# Fitting a nanobody to a mixed polar and nonpolar surface

This site posed a problem of mixed chemistry: nonpolar side chains that favor burial lay beside charged ones that are costly to strip of water. The target was a bacterial transcriptional activator domain-containing protein from Myxococcia, possibly just one domain of it. All structures and outcomes here were computational predictions, assessed at the interface rather than measured.

Target sequence: MRTERVFDMWRRGEVTLAELRGITPAEMEAARAAAGKLMQAGALREAEEILAGLALYDPFQSATWRLLEDLYRRRGNLESARLFCDIGRAVA

Starting nanobody, numbered sequentially: DVQLQASGGGSVQAGGSLRLSCVASQNISSLNAMGWYRQVPGSQRERVALIVLGRIKYAGSVEGRFTISRDNAKNSIYLQMNNLKPEDSAVYYCRADLGRPYWGQGTQVTVSS

The predicted pose of the binder on its target:
């Protein structure tokens, strides 16, 4: 794909950052699994950094938003948890 | 509660174009997930186009022909539908998610061959 065409698609929001950078679904799933383990260990800040990055790179993976919802619910931030639940439902 | 008003449907010949509009009762600049769905009688609603965090995803059957966009100043999202086909005939709904899904009233699109 020509650089100009891909850049135009990205500007219009038609490709994700993961697609632009060549990050595979398997790599994103592995990072999500690592974030899940950090959450189980109580390392919520570290898990959030991974999950926020995943959401930025590809916002269409409902599993990422489900973990963010759970993380923010554990922190007692129910307003943010509801937002992430809404997004997760929309992309499911 | 979010109220959504969809409009712009109508009848066109195959190959024609229509532009759907959806006006929201809340400031759409604060919404991170919005989209268009369609339904033919006897079927479930199908996602046509979705905006999440400025990223757009289309159903494969409409990719390259339909364009979703938004205008924050008018609290509106749009669906530009080009090269319409008879199989695009459906009632089109806009959706937003705020604690729960909210749906606009449908607008009928009819494409004749």
């Amino acid at each position: 794909m020509r650089t100009e065409r891909v850049f135009d698609m990205w500007r219009r929001g038609e490709v994700t950052l993961a697609e632009l950078r060549g990050i595979t679904p398997a790599e994103m799933e592995a990072a999500r699994a690592a974030a899940g383990k950090l959450m189980q260990a109580g390392a919520l800040r570290e898990a959030e950094e991974i999950l926020a990055g995943l959401a930025l790179y590809d916002p269409f993976q409902s599993a990422t938003w489900r973990l963010l919802e759970d993380l923010y619910r554990r922190r007692g931030n129910l307003e943010s948890a509801r937002l992430f639940c809404d997004i997760g439902r929309a992309v499911a | 509660d979010v109220q959504l008003q969809a409009s712009g449907g109508g009848s066109v010949q195959a190959g024609g174009s229509l532009r759907l509009s959806c006006v929201a009762s809340q400031n759409i600049s604060s919404l991170n997930a919005m989209g268009w769905y369609r339904q033919v009688p006897g079927s479930q609603r199908e996602r046509v186009a979705l905006i999440v965090l400025g990223r757009i995803k289309y159903a494969g059957s409409v990719e390259g022909r339909f364009t979703i966009s938004r205008d924050n100043a008018k609290n509106s999202i749009y669906l530009q539908m080009n090269n319409l086909k008879p199989e695009d005939s459906a009632v089109y709904y806009c959706r937003a998610d705020l604690g729960r899904p909210y749906w606009g009233q449908g607008t009928q699109v009819t494409v004749s061959s």

Initially, CDR2 covered the target's Pro59 and Phe60, while CDR1 and CDR3 reached the target helix bearing Asp86 and Ile87. Each step was compared with the incumbent, the best design so far. Residues are the binder's unless assigned to the target.

## Phenylalanine in place of Asn32

Computed binding went down with this CDR1 substitution. Asn32 had rested against the target's Ile87, and the ring added the target's Leu83. Extra nonpolar contact was not enough, perhaps because the position also lay near the target's charged Asp86.

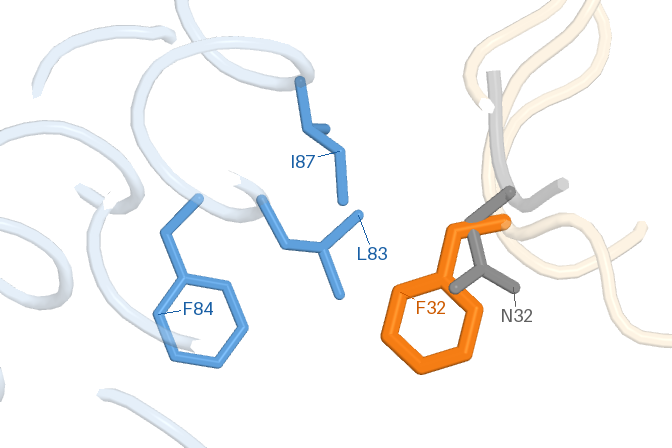
Phenylalanine (orange) in place of Asn32 (gray), with the target's Leu83, Phe84 and Ile87 (blue). Dashes in these pictures mark polar contacts in a single prediction; a bond that most other predictions lack is treated as absent in the text.

## Glutamate in place of Arg55

This CDR2 variant underperformed in silico. Glutamate still lay against the target's Pro59 and Phe60, but could not donate arginine's hydrogen bonds to the target backbone at Trp10 and Val15. Ile56 also lost its backbone bond to the target's Gly13.

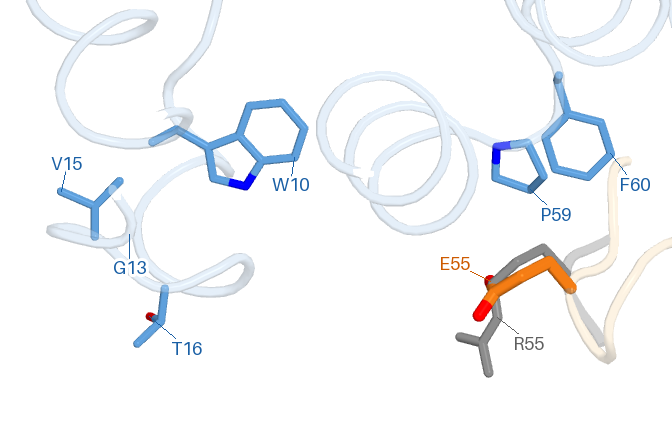
Glutamate in place of Arg55, with the target's Trp10, Val15, Pro59 and Phe60.

## Phenylalanine in place of Arg55

Predicted binding was stronger, and this design became the incumbent. The ring also gave up arginine's hydrogen bonds, but probably suited the target's Pro59 and Phe60 better, since aromatic faces stack well on both. Meanwhile, Asn32 traded packing on the target's Ile87 for a hydrogen bond to its Asp86.

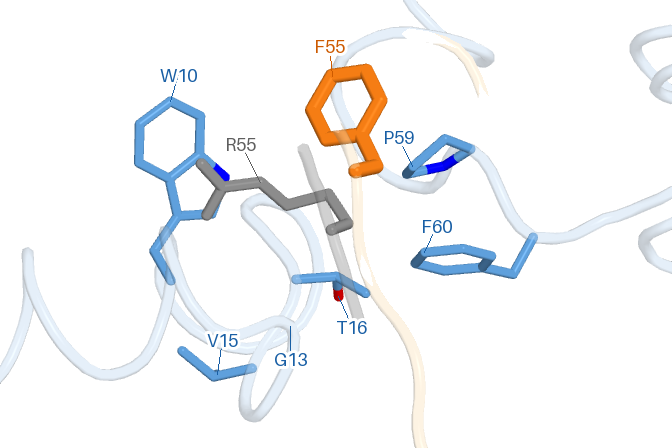
Phenylalanine in place of Arg55, with the target's Trp10, Val15, Pro59 and Phe60.

## Alanine in place of Pro101

Computed binding held about level, and proline stayed. This CDR3 residue had leaned on the target's Arg89, which alanine only grazed, so the contact seemed to matter little.

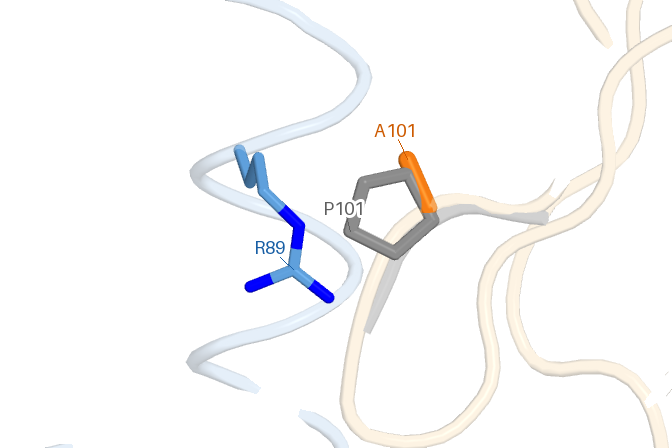
Alanine in place of Pro101, with the target's Arg89.

## Tyrosine in place of Arg95, alanine in place of Asp97

Together these CDR3 substitutions weakened predicted binding. Tyrosine removed a positive charge near the target's Arg89 and reached its Ala90. Alanine still touched the target's Asp86 but forfeited aspartate's salt bridge to that same arginine. The two effects could not be separated.

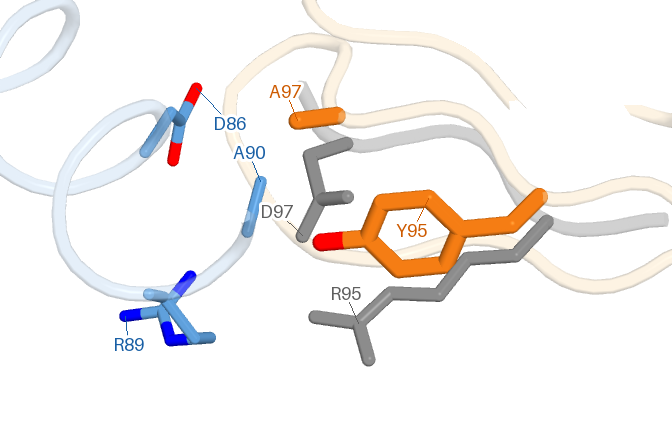
Tyrosine in place of Arg95 and alanine in place of Asp97, with the target's Asp86, Arg89 and Ala90.

## Phenylalanine in place of Tyr58, tyrosine in place of Asp97

The pair underperformed in silico. In CDR2, position 58 lost its marginal contact with the target's Arg12. Tyr97 spread across the target's Asp86, Arg89 and Ala90 without a salt bridge, possibly a poor exchange on so charged a surface.

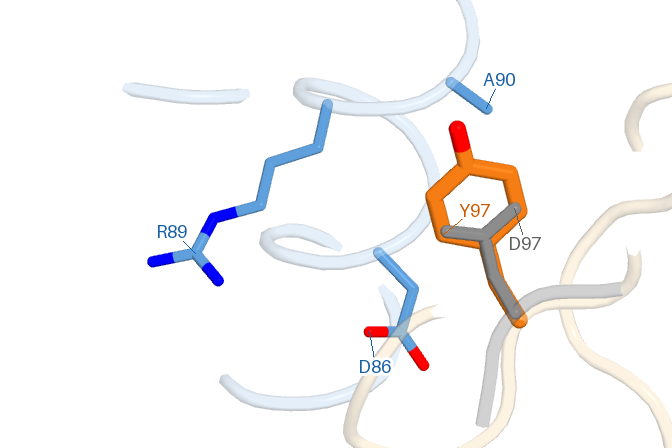
Tyrosine in place of Asp97, with the target's Asp86, Arg89 and Ala90.

## Tyrosine in place of Arg95, alanine in place of Gly99

Computed binding fell. Tyr95 again met the target's Ala90, while Ala99 kept glycine's backbone hydrogen bond to the target's Asp86 and added one to its Arg89. However, Asp97 now sat near the target's like-charged Asp86, which may have offset the gains.

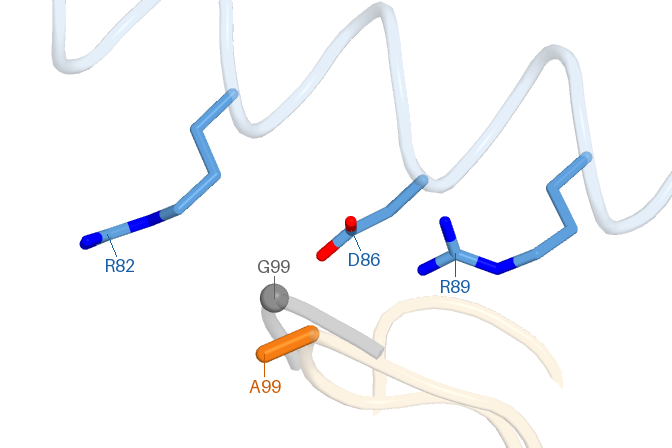
Alanine in place of Gly99, with the target's Arg82, Asp86 and Arg89.

## Glycine in place of Arg100

Predicted binding was essentially unchanged, and the incumbent stood. Arg100 in CDR3 had only brushed the target's Asp86 and Arg89, whereas glycine made a backbone hydrogen bond to that aspartate. Asp97 lost its salt bridge, so either the changes balanced or the bridge was not decisive.

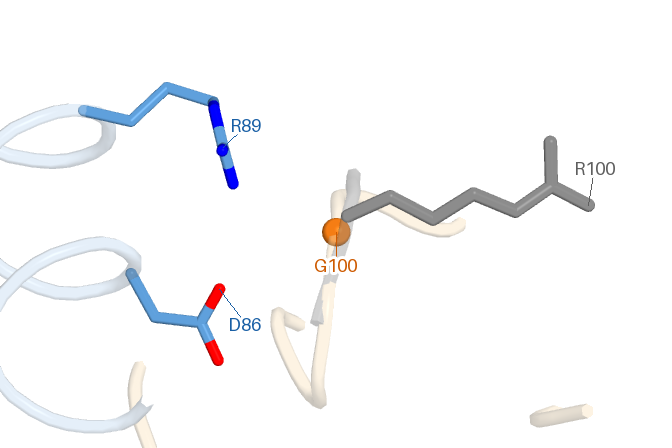
Glycine in place of Arg100, with the target's Asp86 and Arg89.

## Proline in place of Ser30

This CDR1 variant performed about the same in silico and was not kept. Neither residue touched the target consistently. Leu31 took over packing on the target's Leu83 from Asn32, which also lost its bond to the target's Asp86 at no apparent net cost.

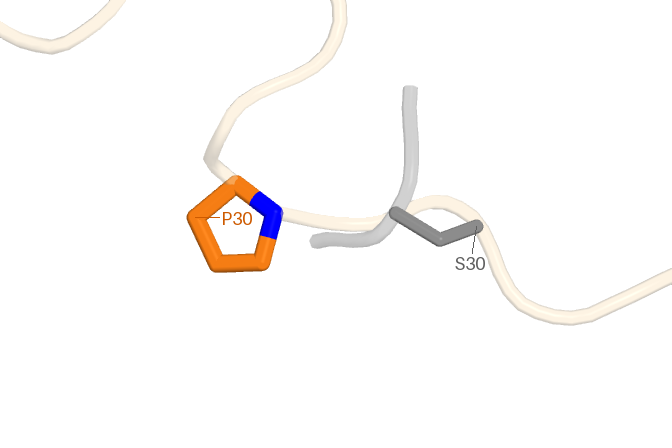
Proline in place of Ser30, with the old binder laid onto the new pose and no target residue close enough to draw.

## Serine in place of Leu53

Computed binding hardly moved, and leucine was retained. It had packed from CDR2 against the target's Trp65 and Ile87, while serine made no lasting contact. The contacts did not explain why losing this nonpolar packing was tolerated.

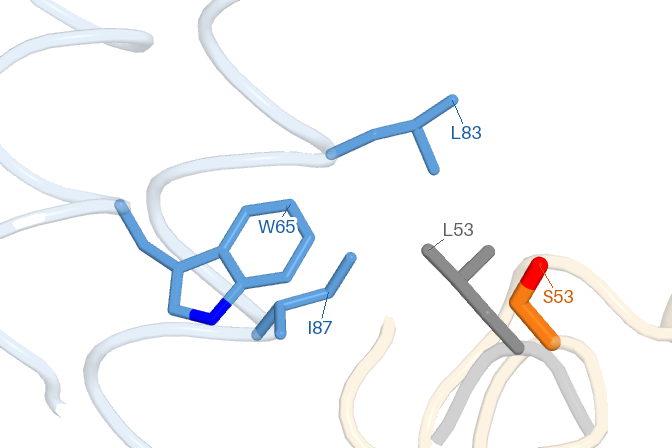
Serine in place of Leu53, with the target's Trp65, Leu83 and Ile87.

## Isoleucine in place of Phe55

Predicted binding was far weaker. Isoleucine still touched the target's Pro59 and Phe60, so hydrophobicity alone seemed insufficient; a branched chain probably could not match the flat ring's fit. Asn32 lost contacts too, but those same losses had been tolerated in the previous two steps.

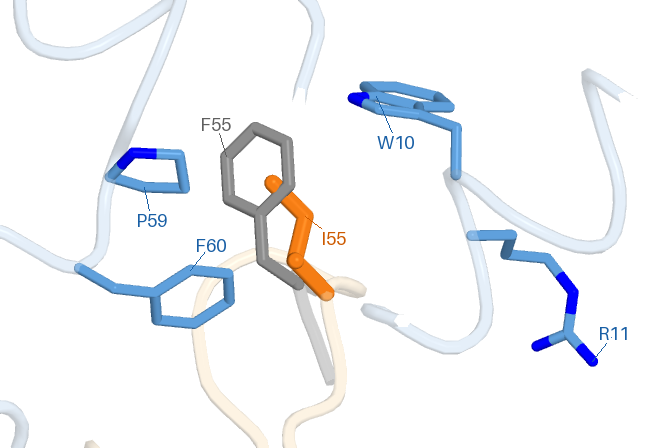
Isoleucine in place of Phe55, with the target's Trp10, Pro59 and Phe60.

## Proline in place of Ala33, valine in place of Leu98

This pair outperformed the incumbent in silico and replaced it. Ala33 in CDR1 had scarcely reached the target's Ala90, whereas proline settled against the target's Asp86, Ile87 and Ala90. Valine in CDR3, like leucine, only skimmed that aspartate. Leu31 and Leu50 gained packing on the target's Leu83 and Phe60, respectively. Proline's compact, rigid ring was the likelier contributor, but neither substitution was tested alone.

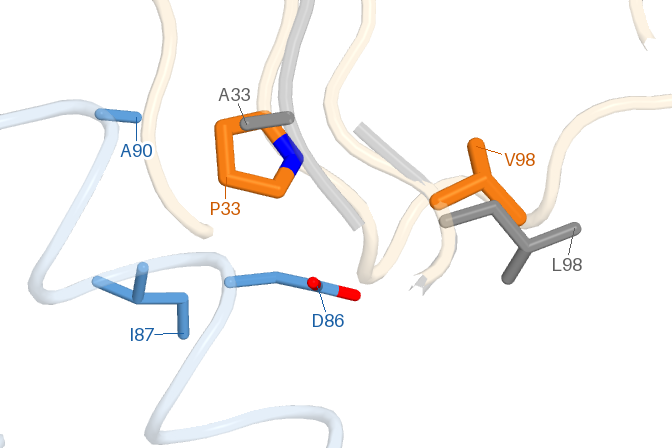
Proline in place of Ala33 and valine in place of Leu98, with the target's Asp86, Ile87 and Ala90.

## Asparagine in place of Lys57, serine in place of Val98

Computed binding went down. Asparagine in CDR2 kept lysine's contact with the target's Phe60, and position 98 remained peripheral. Leu31 left the target's Leu83, and asparagine may have covered the aromatic ring less well than lysine's long chain, but the cause was unclear.

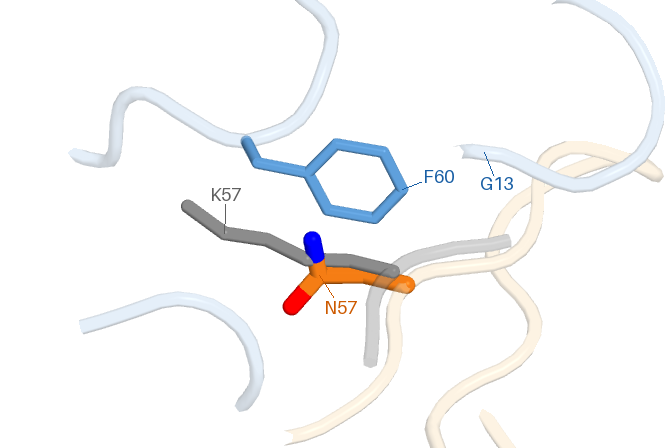
Asparagine in place of Lys57, with the target's Gly13 and Phe60.

## Serine in place of Phe55, leucine in place of Gly99

The double substitution underperformed badly in silico. Serine offered the target's Pro59 and Phe60 far less surface than the ring had. Leucine kept the backbone bond to the target's Asp86 and reached its Arg82, while framework Arg47 let go of the target's Val91. Losing the ring probably hurt, although leucine could have shared responsibility.

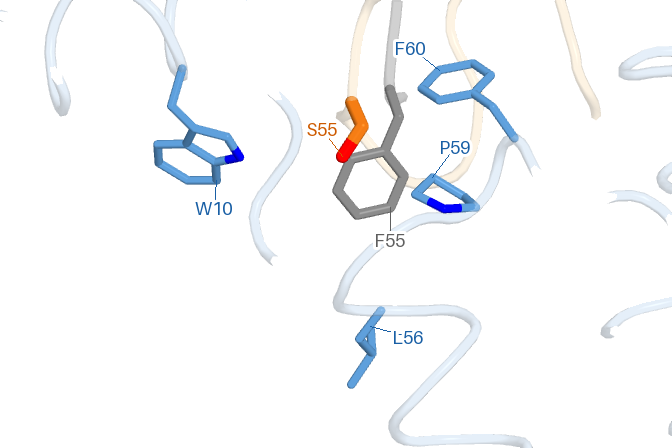
Serine in place of Phe55, with the target's Trp10, Leu56, Pro59 and Phe60.

## Serine in place of Arg95

Predicted binding weakened, even though the substitution removed a like charge near the target's Arg89. Serine made no stable contact, and Arg47 lost its hydrogen bond to the target backbone at Val91. Arg95 may have helped organize the binding surface, which would also fit both tyrosine variants.

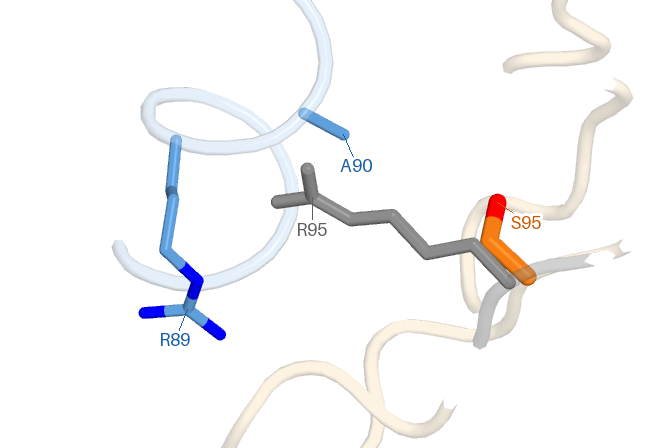
Serine in place of Arg95, with the target's Arg89 and Ala90.

## Glutamate in place of Asp97

Computed binding dropped. Glutamate preserved the salt bridge to the target's Arg89 and extended packing to its Ala90. The longer chain also brought negative charge near the target's Asp86, a plausible source of the penalty.

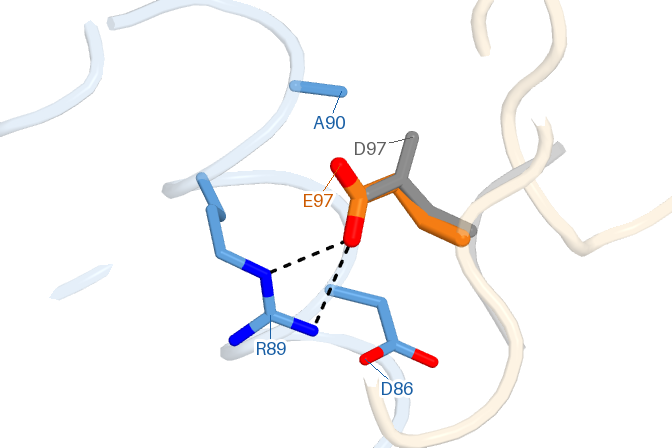
Glutamate in place of Asp97, with the target's Asp86, Arg89 and Ala90.

## Tyrosine in place of Val52, leucine in place of Phe55

These CDR2 substitutions underperformed in silico. Valine had touched the target's Phe60; tyrosine added the target's Pro59, Ile87 and Val91, with a hydrogen bond to the proline's backbone. Yet Leu55 and Leu50 both lost contact with the target's Phe60, suggesting that the new contacts did not compensate.

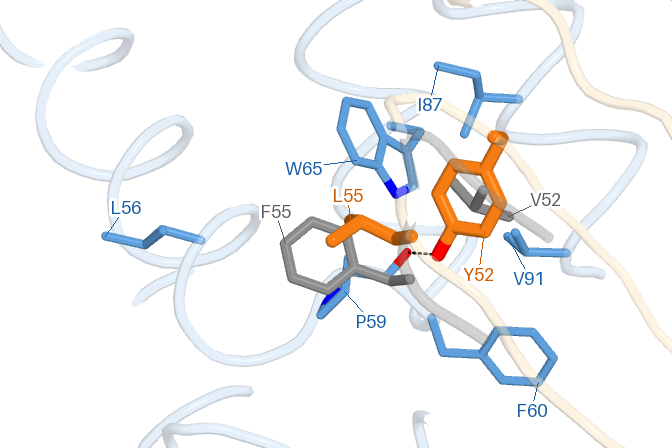
Tyrosine in place of Val52 and leucine in place of Phe55, with the target's Pro59, Phe60, Ile87 and Val91.

## What this target wants from a binder

The best design carried proline in place of Ala33, phenylalanine in place of Arg55 and valine in place of Leu98. Its predicted binding was far stronger than the starting nanobody's, with moderate confidence in the modelled interface.

Final sequence: DVQLQASGGGSVQAGGSLRLSCVASQNISSLNPMGWYRQVPGSQRERVALIVLGFIKYAGSVEGRFTISRDNAKNSIYLQMNNLKPEDSAVYYCRADVGRPYWGQGTQVTVSS

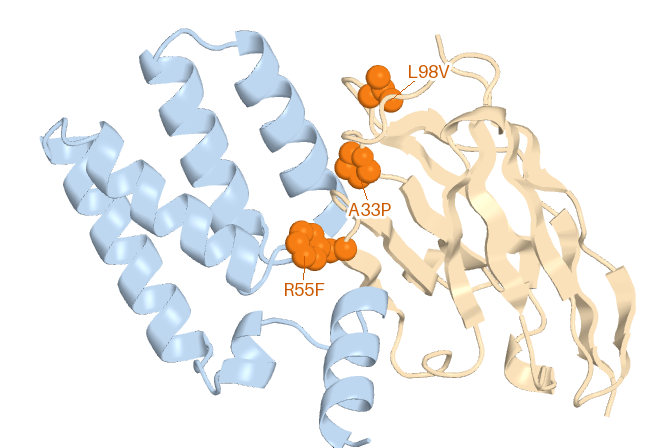
The final complex, with the target pale blue, the binder pale orange and the substituted side chains as orange spheres.

Above all, the predictions favored an aromatic ring at position 55 against the target's Pro59 and Phe60, with Leu50, Val52 and Lys57 also flanking that phenylalanine. Along the target's helix they favored compact Pro33, introduced alongside Val98, over the target's Asp86, Ile87 and Ala90. Arg47 bonded to the target backbone from Ala90 to Ala92, though it was never varied.

Near the target's Asp86 and Arg89, the predictions favored keeping Asn32, Arg95 and the short acid Asp97, with Gly99 supplying a backbone hydrogen bond. Positions 30, 53, 100 and 101 each tolerated the substitution tried. The changes to avoid were an aliphatic or polar replacement for Phe55, a bulky ring at 32, a longer acid at 97, and removing Arg95 merely because its charge looked unfavorable.